Mutating a minibinder against an E3 ubiquitin ligase

The target is an E3 ubiquitin-protein ligase from a bilaterian animal, or possibly one domain of it. Its binding site spans several strands, neighboring loops and part of a helix.

Target sequence: MHVSRDRSSLPGYERYGTIVISYYIPSGQQGDEHPNPGKPYQGASRIAYLPDTQEGNKVLKLLDRAFKQRLTFTIGRSSTTGQNNVVTWNDIHHKTSRDGGPTHYGYPDPDYLKRVQDELKAKGIY

Starting minibinder, 84 residues: QRRRRRSRYEYESPFYGRRSLADFKRDIVRDPDFFREFYRSSPRGFYRFLLHFGLSPREARQLARAFRRYVRSGDEEDLDFFRR

Structure prediction before any mutation:
Amino acid sequence: MHVSRDRSSLPGYERYGTIVISYYIPSGQQGDEHPNPGKPYQGASRIAYLPDTQEGNKVLKLLDRAFKQRLTFTIGRSSTTGQNNVVTWNDIHHKTSRDGGPTHYGYPDPDYLKRVQDELKAKGIY
Amino acid sequence: QRRRRRSRYEYESPFYGRRSLADFKRDIVRDPDFFREFYRSSPRGFYRFLLHFGLSPREARQLARAFRRYVRSGDEEDLDFFRR
């Protein structure tokens, strides 16, 4: 998990910059904590965005804790390809687009920061 | 505290694995948009990320230079380095 910041703004946060989160999960071999220990898994790469606000930075710290506790991703079956043993999102919703609103996983979405905090809390991250 | 002193750009990953230059080339060709956005947001963080996953400084510089060319041009032909 890598974090950077830029000066461009997200819709709904025009006076603030953007937090850019880069997740890179290399392919590897499953351990005892995974569904099929000893079997390989296909990795994933994902970009996510938060507003560089006080609340956005709070969410970033929670997402960092979630990632270190292996809660951000899971190994399972892709709903897109049907492939087993792939890294997928684990019910912590990320904004993967800067814009396009909720239907495009982007901004504006005024309640998103509250919703993702509730999802994190449900996983014991608060 | 060591993470604060080293870099705020590089978080530990629970899915650690060493990656060869060939592994990175394949991943870049498979998802160039991810690596382009990563590079645009943090060019130095991109270089450090390559080192973190096990590239030598020489390999990381070689790959980063080739990738910068692709990012600047937007030309799919500049991905040819990564396909070899």
């Amino acid at each position: 998990m890598h974090v950077s910041r830029d000066r461009s703004s997200l819709p709904g946060y025009e006076r603030y910059g953007t937090i850019v989160i880069s997740y890179y999960i290399p392919s590897g071999q499953q351990g005892d904590e995974h569904p099929n220990p000893g079997k390989p898994y296909q990795g994933a790469s994902r970009i996510a965005y938060l507003p560089d606000t006080q609340e956005g930075n709070k969410v970033l710290k929670l997402l960092d804790r979630a990632f270190k506790q292996r809660l951000t991703f899971t190994i399972g079956r892709s709903s897109t390809t049907g492939q087993n043993n792939v890294v997928t999102w684990n019910d912590i919703h990320h904004k993967t687009s800067r814009d396009g609103g909720p239907t495009h996983y982007g901004y504006p979405d005024p309640d998103y920061l509250k919703r993702v905090q509730d999802e994190l809390k449900a996983k014991g991250i608060y | 505290q060591r993470r604060r002193r080293r870099s705020r750009y590089e978080y530990e990953s629970p899915f650690y694995g060493r990656r060869s230059l060939a592994d990175f080339k394949r991943d870049i060709v498979r998802d160039p948009d991810f690596f382009r956005e990563f590079y645009r947001s943090s060019p130095r963080g991109f270089y450090r990320f390559l080192l973190h996953f096990g590239l030598s400084p020489r390999e990381a510089r070689q790959l980063a230079r080739a990738f910068r060319r692709y990012v600047r041009s937007g030309d799919e032909e500049d991905l040819d380095f990564f396909r070899r």

All structures and binding effects here are computed, not measured, and may be mistaken. Each trial mutates the incumbent, the best design so far. Residues are the binder's unless marked as the target's.

What does G17Q do to a loop glycine that grazes target Pro26? Predicted binding is improved, and this variant becomes the incumbent. Gln17 brushes target Pro26, Ser27, Gly28 and Gln29, so the benefit may come from light contact along that loop.

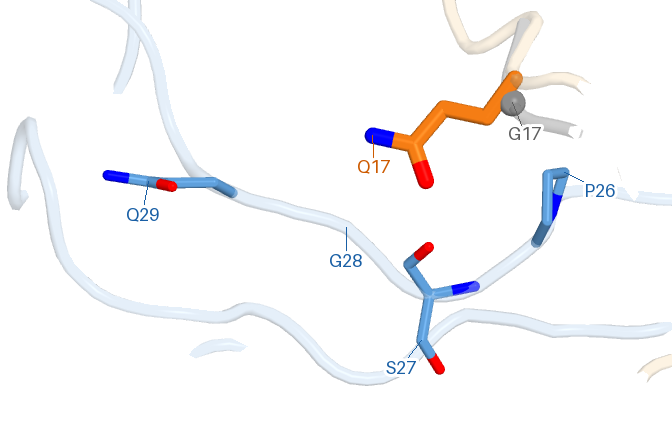
G17Q, with the old residue gray, the new one orange, and target Pro26 through Gln29 blue. The close-ups each come from a single predicted structure, whose polar contacts are dashed; some don't hold up in repeat predictions, and the text doesn't count them.

Phe34 in helix 2 rests against target Ser22, Tyr23, Tyr24, Ser45, Arg46 and Ile47. How does F34D fare? Predicted affinity falls steeply. The variant cannot be placed reliably, probably because a small, charged side chain is costly to bury and cannot cover these strands as the ring does.

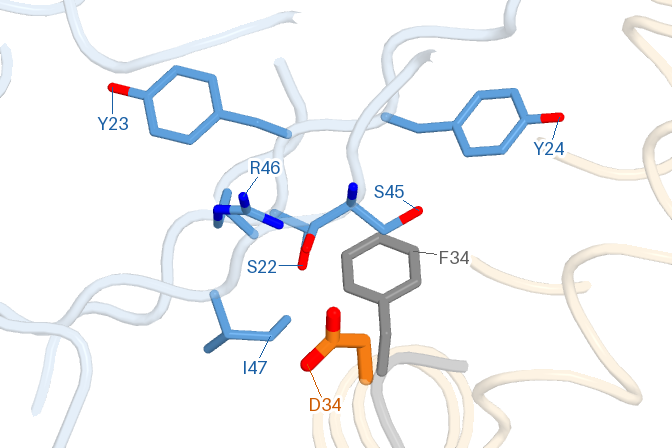
F34D superimposed on the earlier pose, with target Ser22 through Tyr24 and Ser45 through Ile47.

Does D75N matter, at a loop position with no lasting target contact? Predicted binding is essentially unchanged, and the incumbent stays. Asn75 finds no steady partner either, suggesting that this charge contributes little.

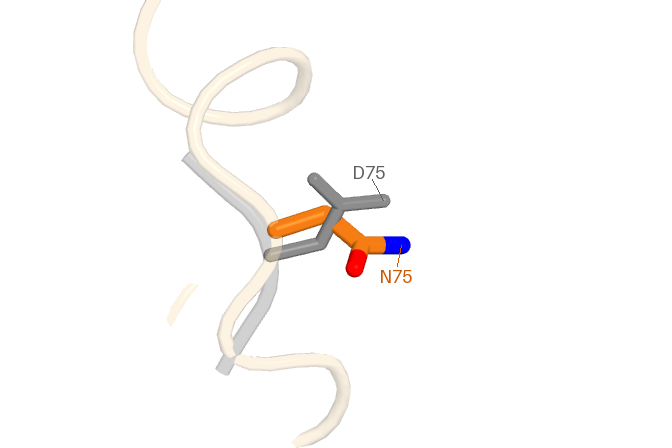
D75N, with no target residue near enough to draw.

Phe35 in helix 2 leans on target Tyr24. What follows from F35N? The modelled interface deteriorates severely, and no dependable pose emerges. A short amide probably cannot replace the ring's nonpolar contact with the tyrosine.

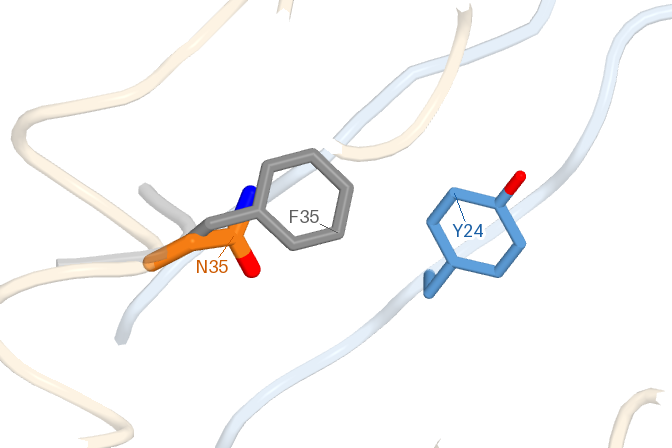
F35N superimposed on the earlier pose, with target Tyr24.

Phe49 meets the same target tyrosine from helix 3. What happens with F49H? Predicted binding is reduced. His49 still touches target Tyr24, but Arg19 loses its hydrogen bond to that residue. A smaller, more polar ring may support this cluster less well.

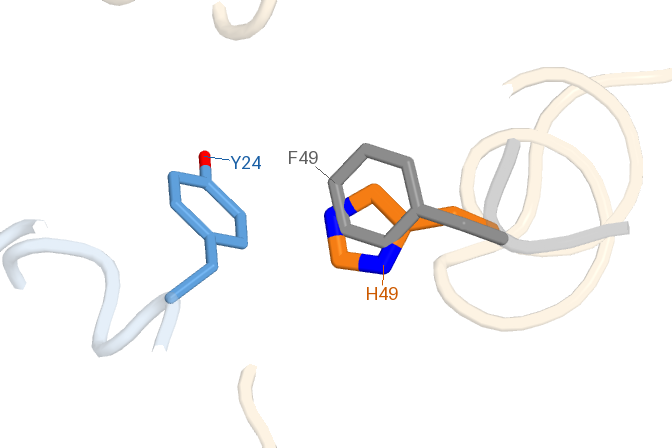
F49H beside target Tyr24.

How does F34N fare, putting a neutral amide where phenylalanine spans the target strands around Tyr24 and Ile47? Predicted affinity falls sharply, with no trustworthy pose. Since aspartate and asparagine fare alike, loss of the large hydrophobic ring is a likelier cause than charge alone.

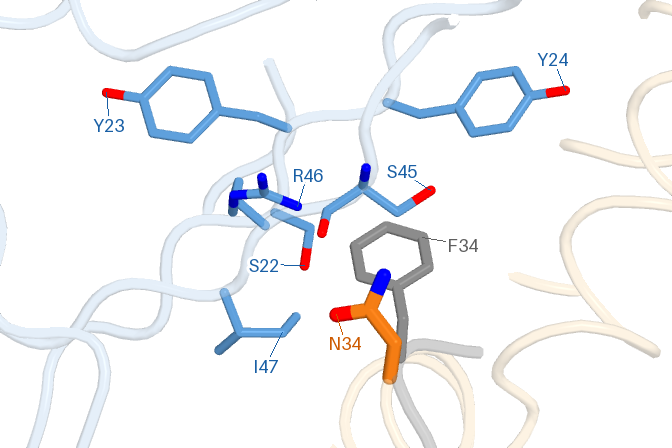
F34N superimposed on the earlier pose, with target Ser22 through Tyr24 and Ser45 through Ile47.

In helix 1, binder Phe24 contacts target Tyr24, while Arg30 skims target Gln42. What does F24Y+R30K do? Predicted binding is reduced. The pose is too uncertain for contacts to explain why, and neither the added hydroxyl nor the lysine can be blamed individually.

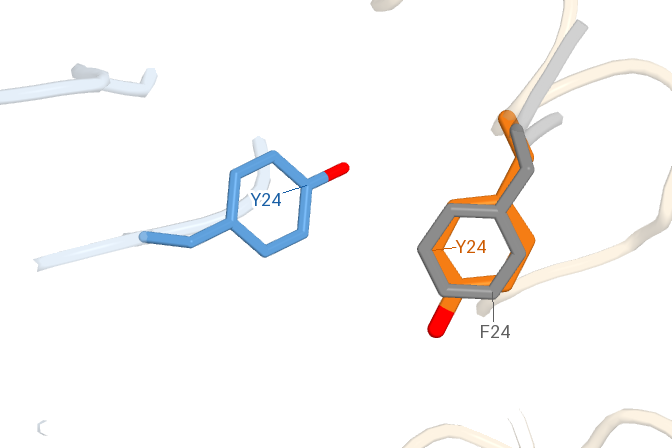
Binder mutation F24Y beside target Tyr24.

Loop residue Ser42 lightly touches target His2 and Ser4. What is the effect of removing its hydroxyl with S42A? The modelled interface deteriorates. Ala42 grazes only target His2, and Ser41 loses contact with target Val20. The hydroxyl may help position the end of helix 2.

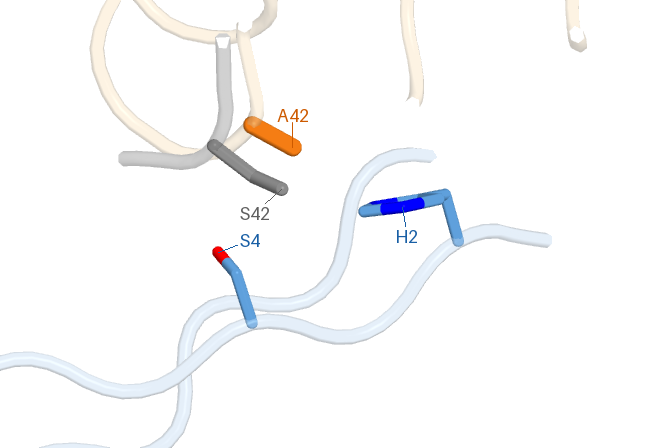
S42A near target His2 and Ser4.

Phe15, in a loop, nestles against target Ile25, Tyr41 and Ile75. Where does F15N lead? Predicted binding is about unchanged, so the mutation is not kept. The binder shifts and Asn15 hydrogen-bonds to target Glu33, which may offset the lost hydrophobic contacts.

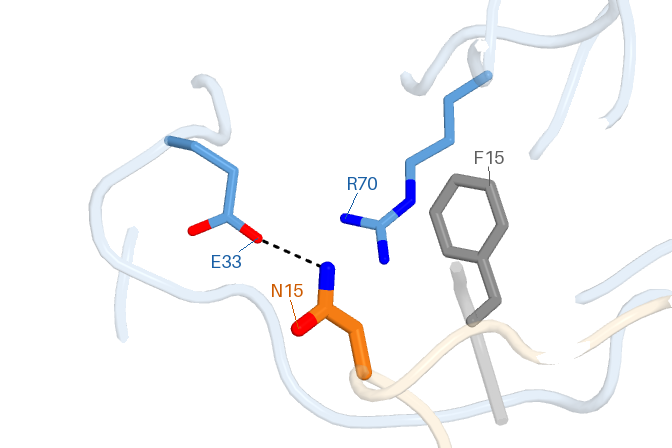
F15N with the old binder superimposed on the new pose, near target Glu33 and Arg70.

Asp27 in helix 1 lies against target Tyr24 and hydrogen-bonds to it. What does D27W bring? Predicted affinity falls. In a shifted pose, Trp27 touches target Tyr24, Ile25 and Pro26, and both it and Asp31 hydrogen-bond to target Ser45. However, target Tyr24 loses its hydrogen bonds with Asp27 and Arg19 and its contact with binder Phe24, while Phe15 leaves target Ile25. The bulky indole seems to disrupt more than it adds.

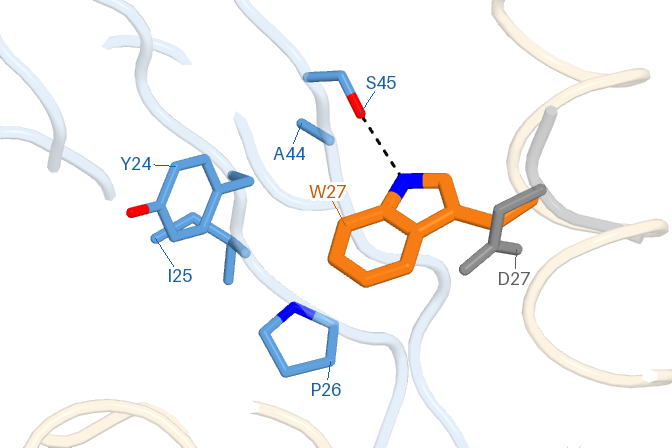
D27W with target Tyr24, Ile25, Pro26, Ala44 and Ser45.

What about F15W, which enlarges the ring lying against target Ile25, Tyr41 and Ile75? The modelled interface improves greatly, and the incumbent now carries G17Q+F15W. Trp15 keeps those contacts and reaches target Phe67 and Phe73, while Ser13 also meets target Phe67. The indole probably fills this hydrophobic pocket more completely, a gain that neither phenylalanine nor the repositioned asparagine offers.

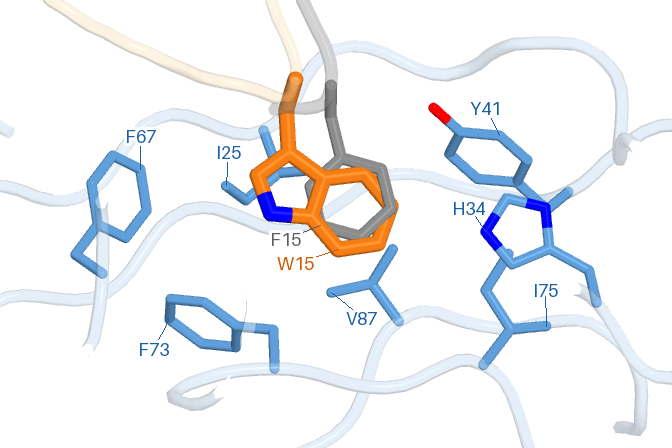
F15W among target Ile25, Tyr41, Phe67, Phe73 and Ile75.

Neighboring Pro14 touches target Phe67, Lys68 and Arg70, and its backbone hydrogen-bonds to that arginine. How does P14W compare? Predicted binding is reduced. Trp14 contacts target His34 and Arg70 without the hydrogen bond, and Ser13 leaves target Phe67, although Trp15 gains target Val87. Proline's compact, rigid ring probably holds this loop against the target helix.

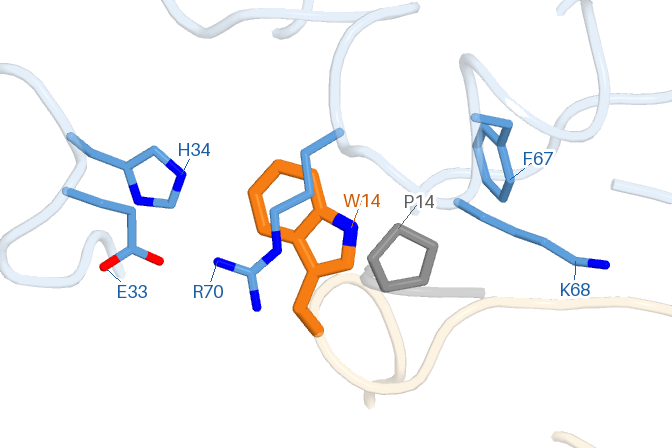
P14W with target Glu33, His34, Phe67, Lys68 and Arg70.

Phe34 covers the target strands, while Glu37 touches target Ile47, hydrogen-bonds to target Tyr49 and forms a salt bridge with target Arg98. What comes of F34I+E37Y? Predicted affinity falls a long way, and no reliable pose is found. Losing the ring fits the earlier results at position 34, but losing the salt bridge could also contribute.

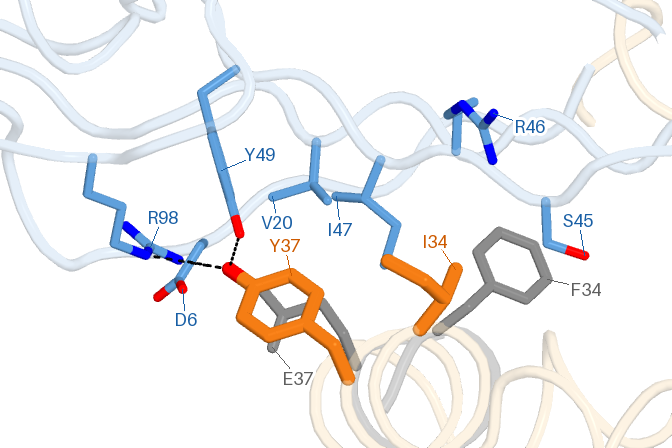
F34I+E37Y near target Ser45, Arg46, Ile47, Tyr49 and Arg98.

Gly45 in helix 3 just reaches target His2. What does the added methyl of G45A do? The modelled interface deteriorates. Ala45 still grazes that histidine, but Glu37 loses its hydrogen bond to target Tyr49, Phe38 leaves target Ser22, and Ser41 leaves target Val20. The methyl may nudge helix 2 out of position.

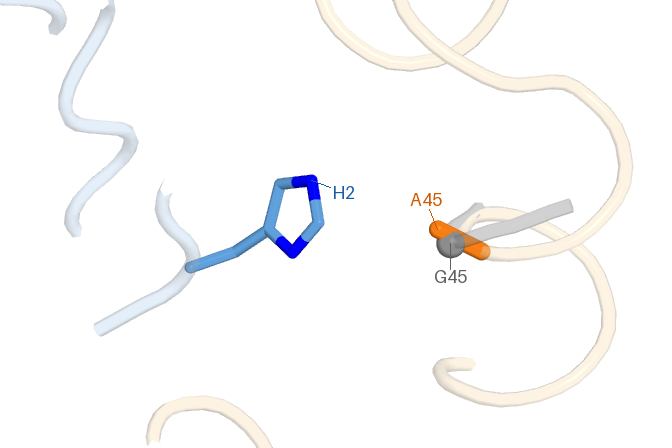
G45A near target His2.

What if F49Q replaces the helix 3 ring against target Tyr24 with a flexible amide? Predicted binding is reduced. Gln49 only brushes target His2 and Tyr24. Changes elsewhere are mixed: Arg19 gains a hydrogen bond to the backbone of target Ser27, for example, while Ser13 leaves target Phe67. As with histidine, a polar side chain seems a poor substitute here.

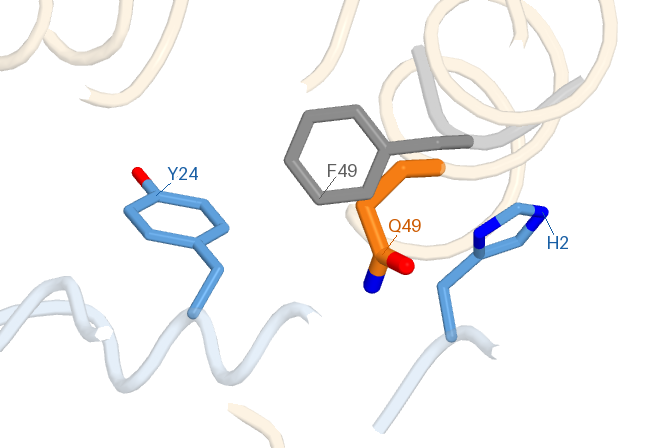
F49Q near target His2 and Tyr24.

Ser41 in helix 2 hydrogen-bonds to target Ser4 and touches target Val20, while Phe53 in helix 3 meets target Tyr24 and Pro26. How does S41V+F53Y turn out? Predicted affinity rises, and both mutations join the incumbent. Val41 keeps only target Val20, and Tyr53 only target Tyr24. Elsewhere, Asp31 now touches and hydrogen-bonds to target Ser45, and Arg40 forms a salt bridge with target Asp6. These links, or a better nonpolar match between the valines, may explain the gain, but neither mutation is tested alone.

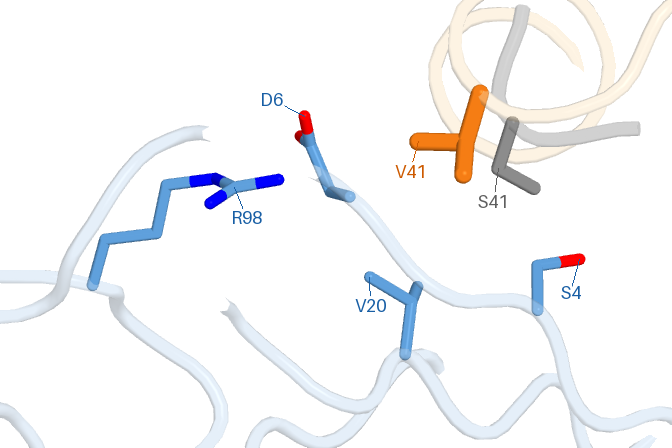
S41V with target Ser4, Asp6, Val20 and Arg98.

Gln17 now rests on target Pro26, and Phe49 on target Tyr24. What results from Q17R+F49I? The modelled interface deteriorates badly. Arg17 contacts target Gly28 instead, while Ile49 still meets the tyrosine. Asp31 loses target Ser45 and Ser13 loses target Phe67, perhaps outweighing gains such as a hydrogen bond from Tyr53 to the backbone of target Tyr24. The two mutations' effects cannot be separated.

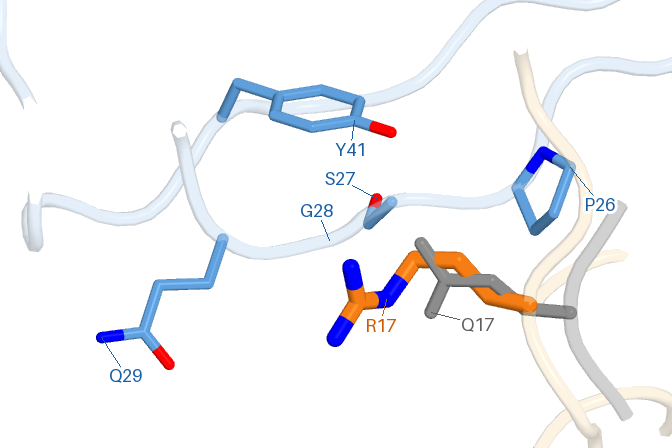
Q17R near target Pro26 through Gln29 and Tyr41.

The best design overall carries F15W+G17Q+S41V+F53Y. Its predicted binding is greatly improved over the start, and its interface is modelled with confidence.

Final sequence: QRRRRRSRYEYESPWYQRRSLADFKRDIVRDPDFFREFYRVSPRGFYRFLLHYGLSPREARQLARAFRRYVRSGDEEDLDFFRR

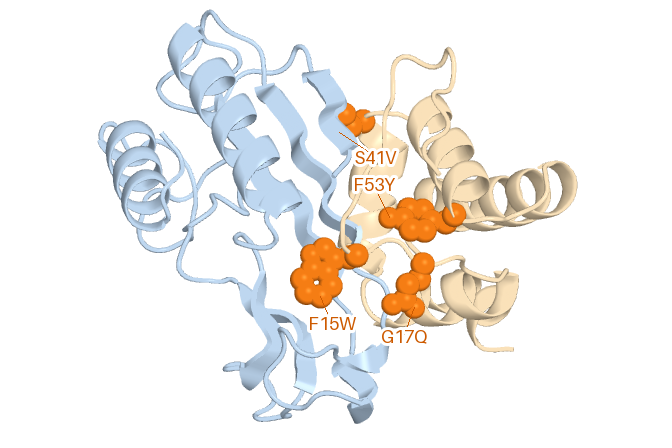
The final complex, with the target pale blue, the binder pale orange and the side chains that differ from the start as orange spheres.

For this target, the predictions favor tryptophan at binder position 15, filling the pocket of target Ile25, Tyr41, Phe67, Phe73 and Ile75, with Pro14 beside it and Gln17 on target Pro26. They favor Phe34 across the strands, and the aromatic rings of binder Phe24, Phe35 and Phe49 around target Tyr24, with Arg19 and Asp27 supplying hydrogen bonds. Val41 and Tyr53 are favored as a pair. The best model also links Asp31 to target Ser45, Glu37 to target Tyr49 and Arg98, and Arg40 to target Asp6.

The predictions argue against polar replacements at binder positions 34, 35 and 49, tryptophan at 14 or 27, and alanine at 42 or 45. Added bulk is predicted to help most where it extends hydrophobic contact while leaving the surrounding interactions in place.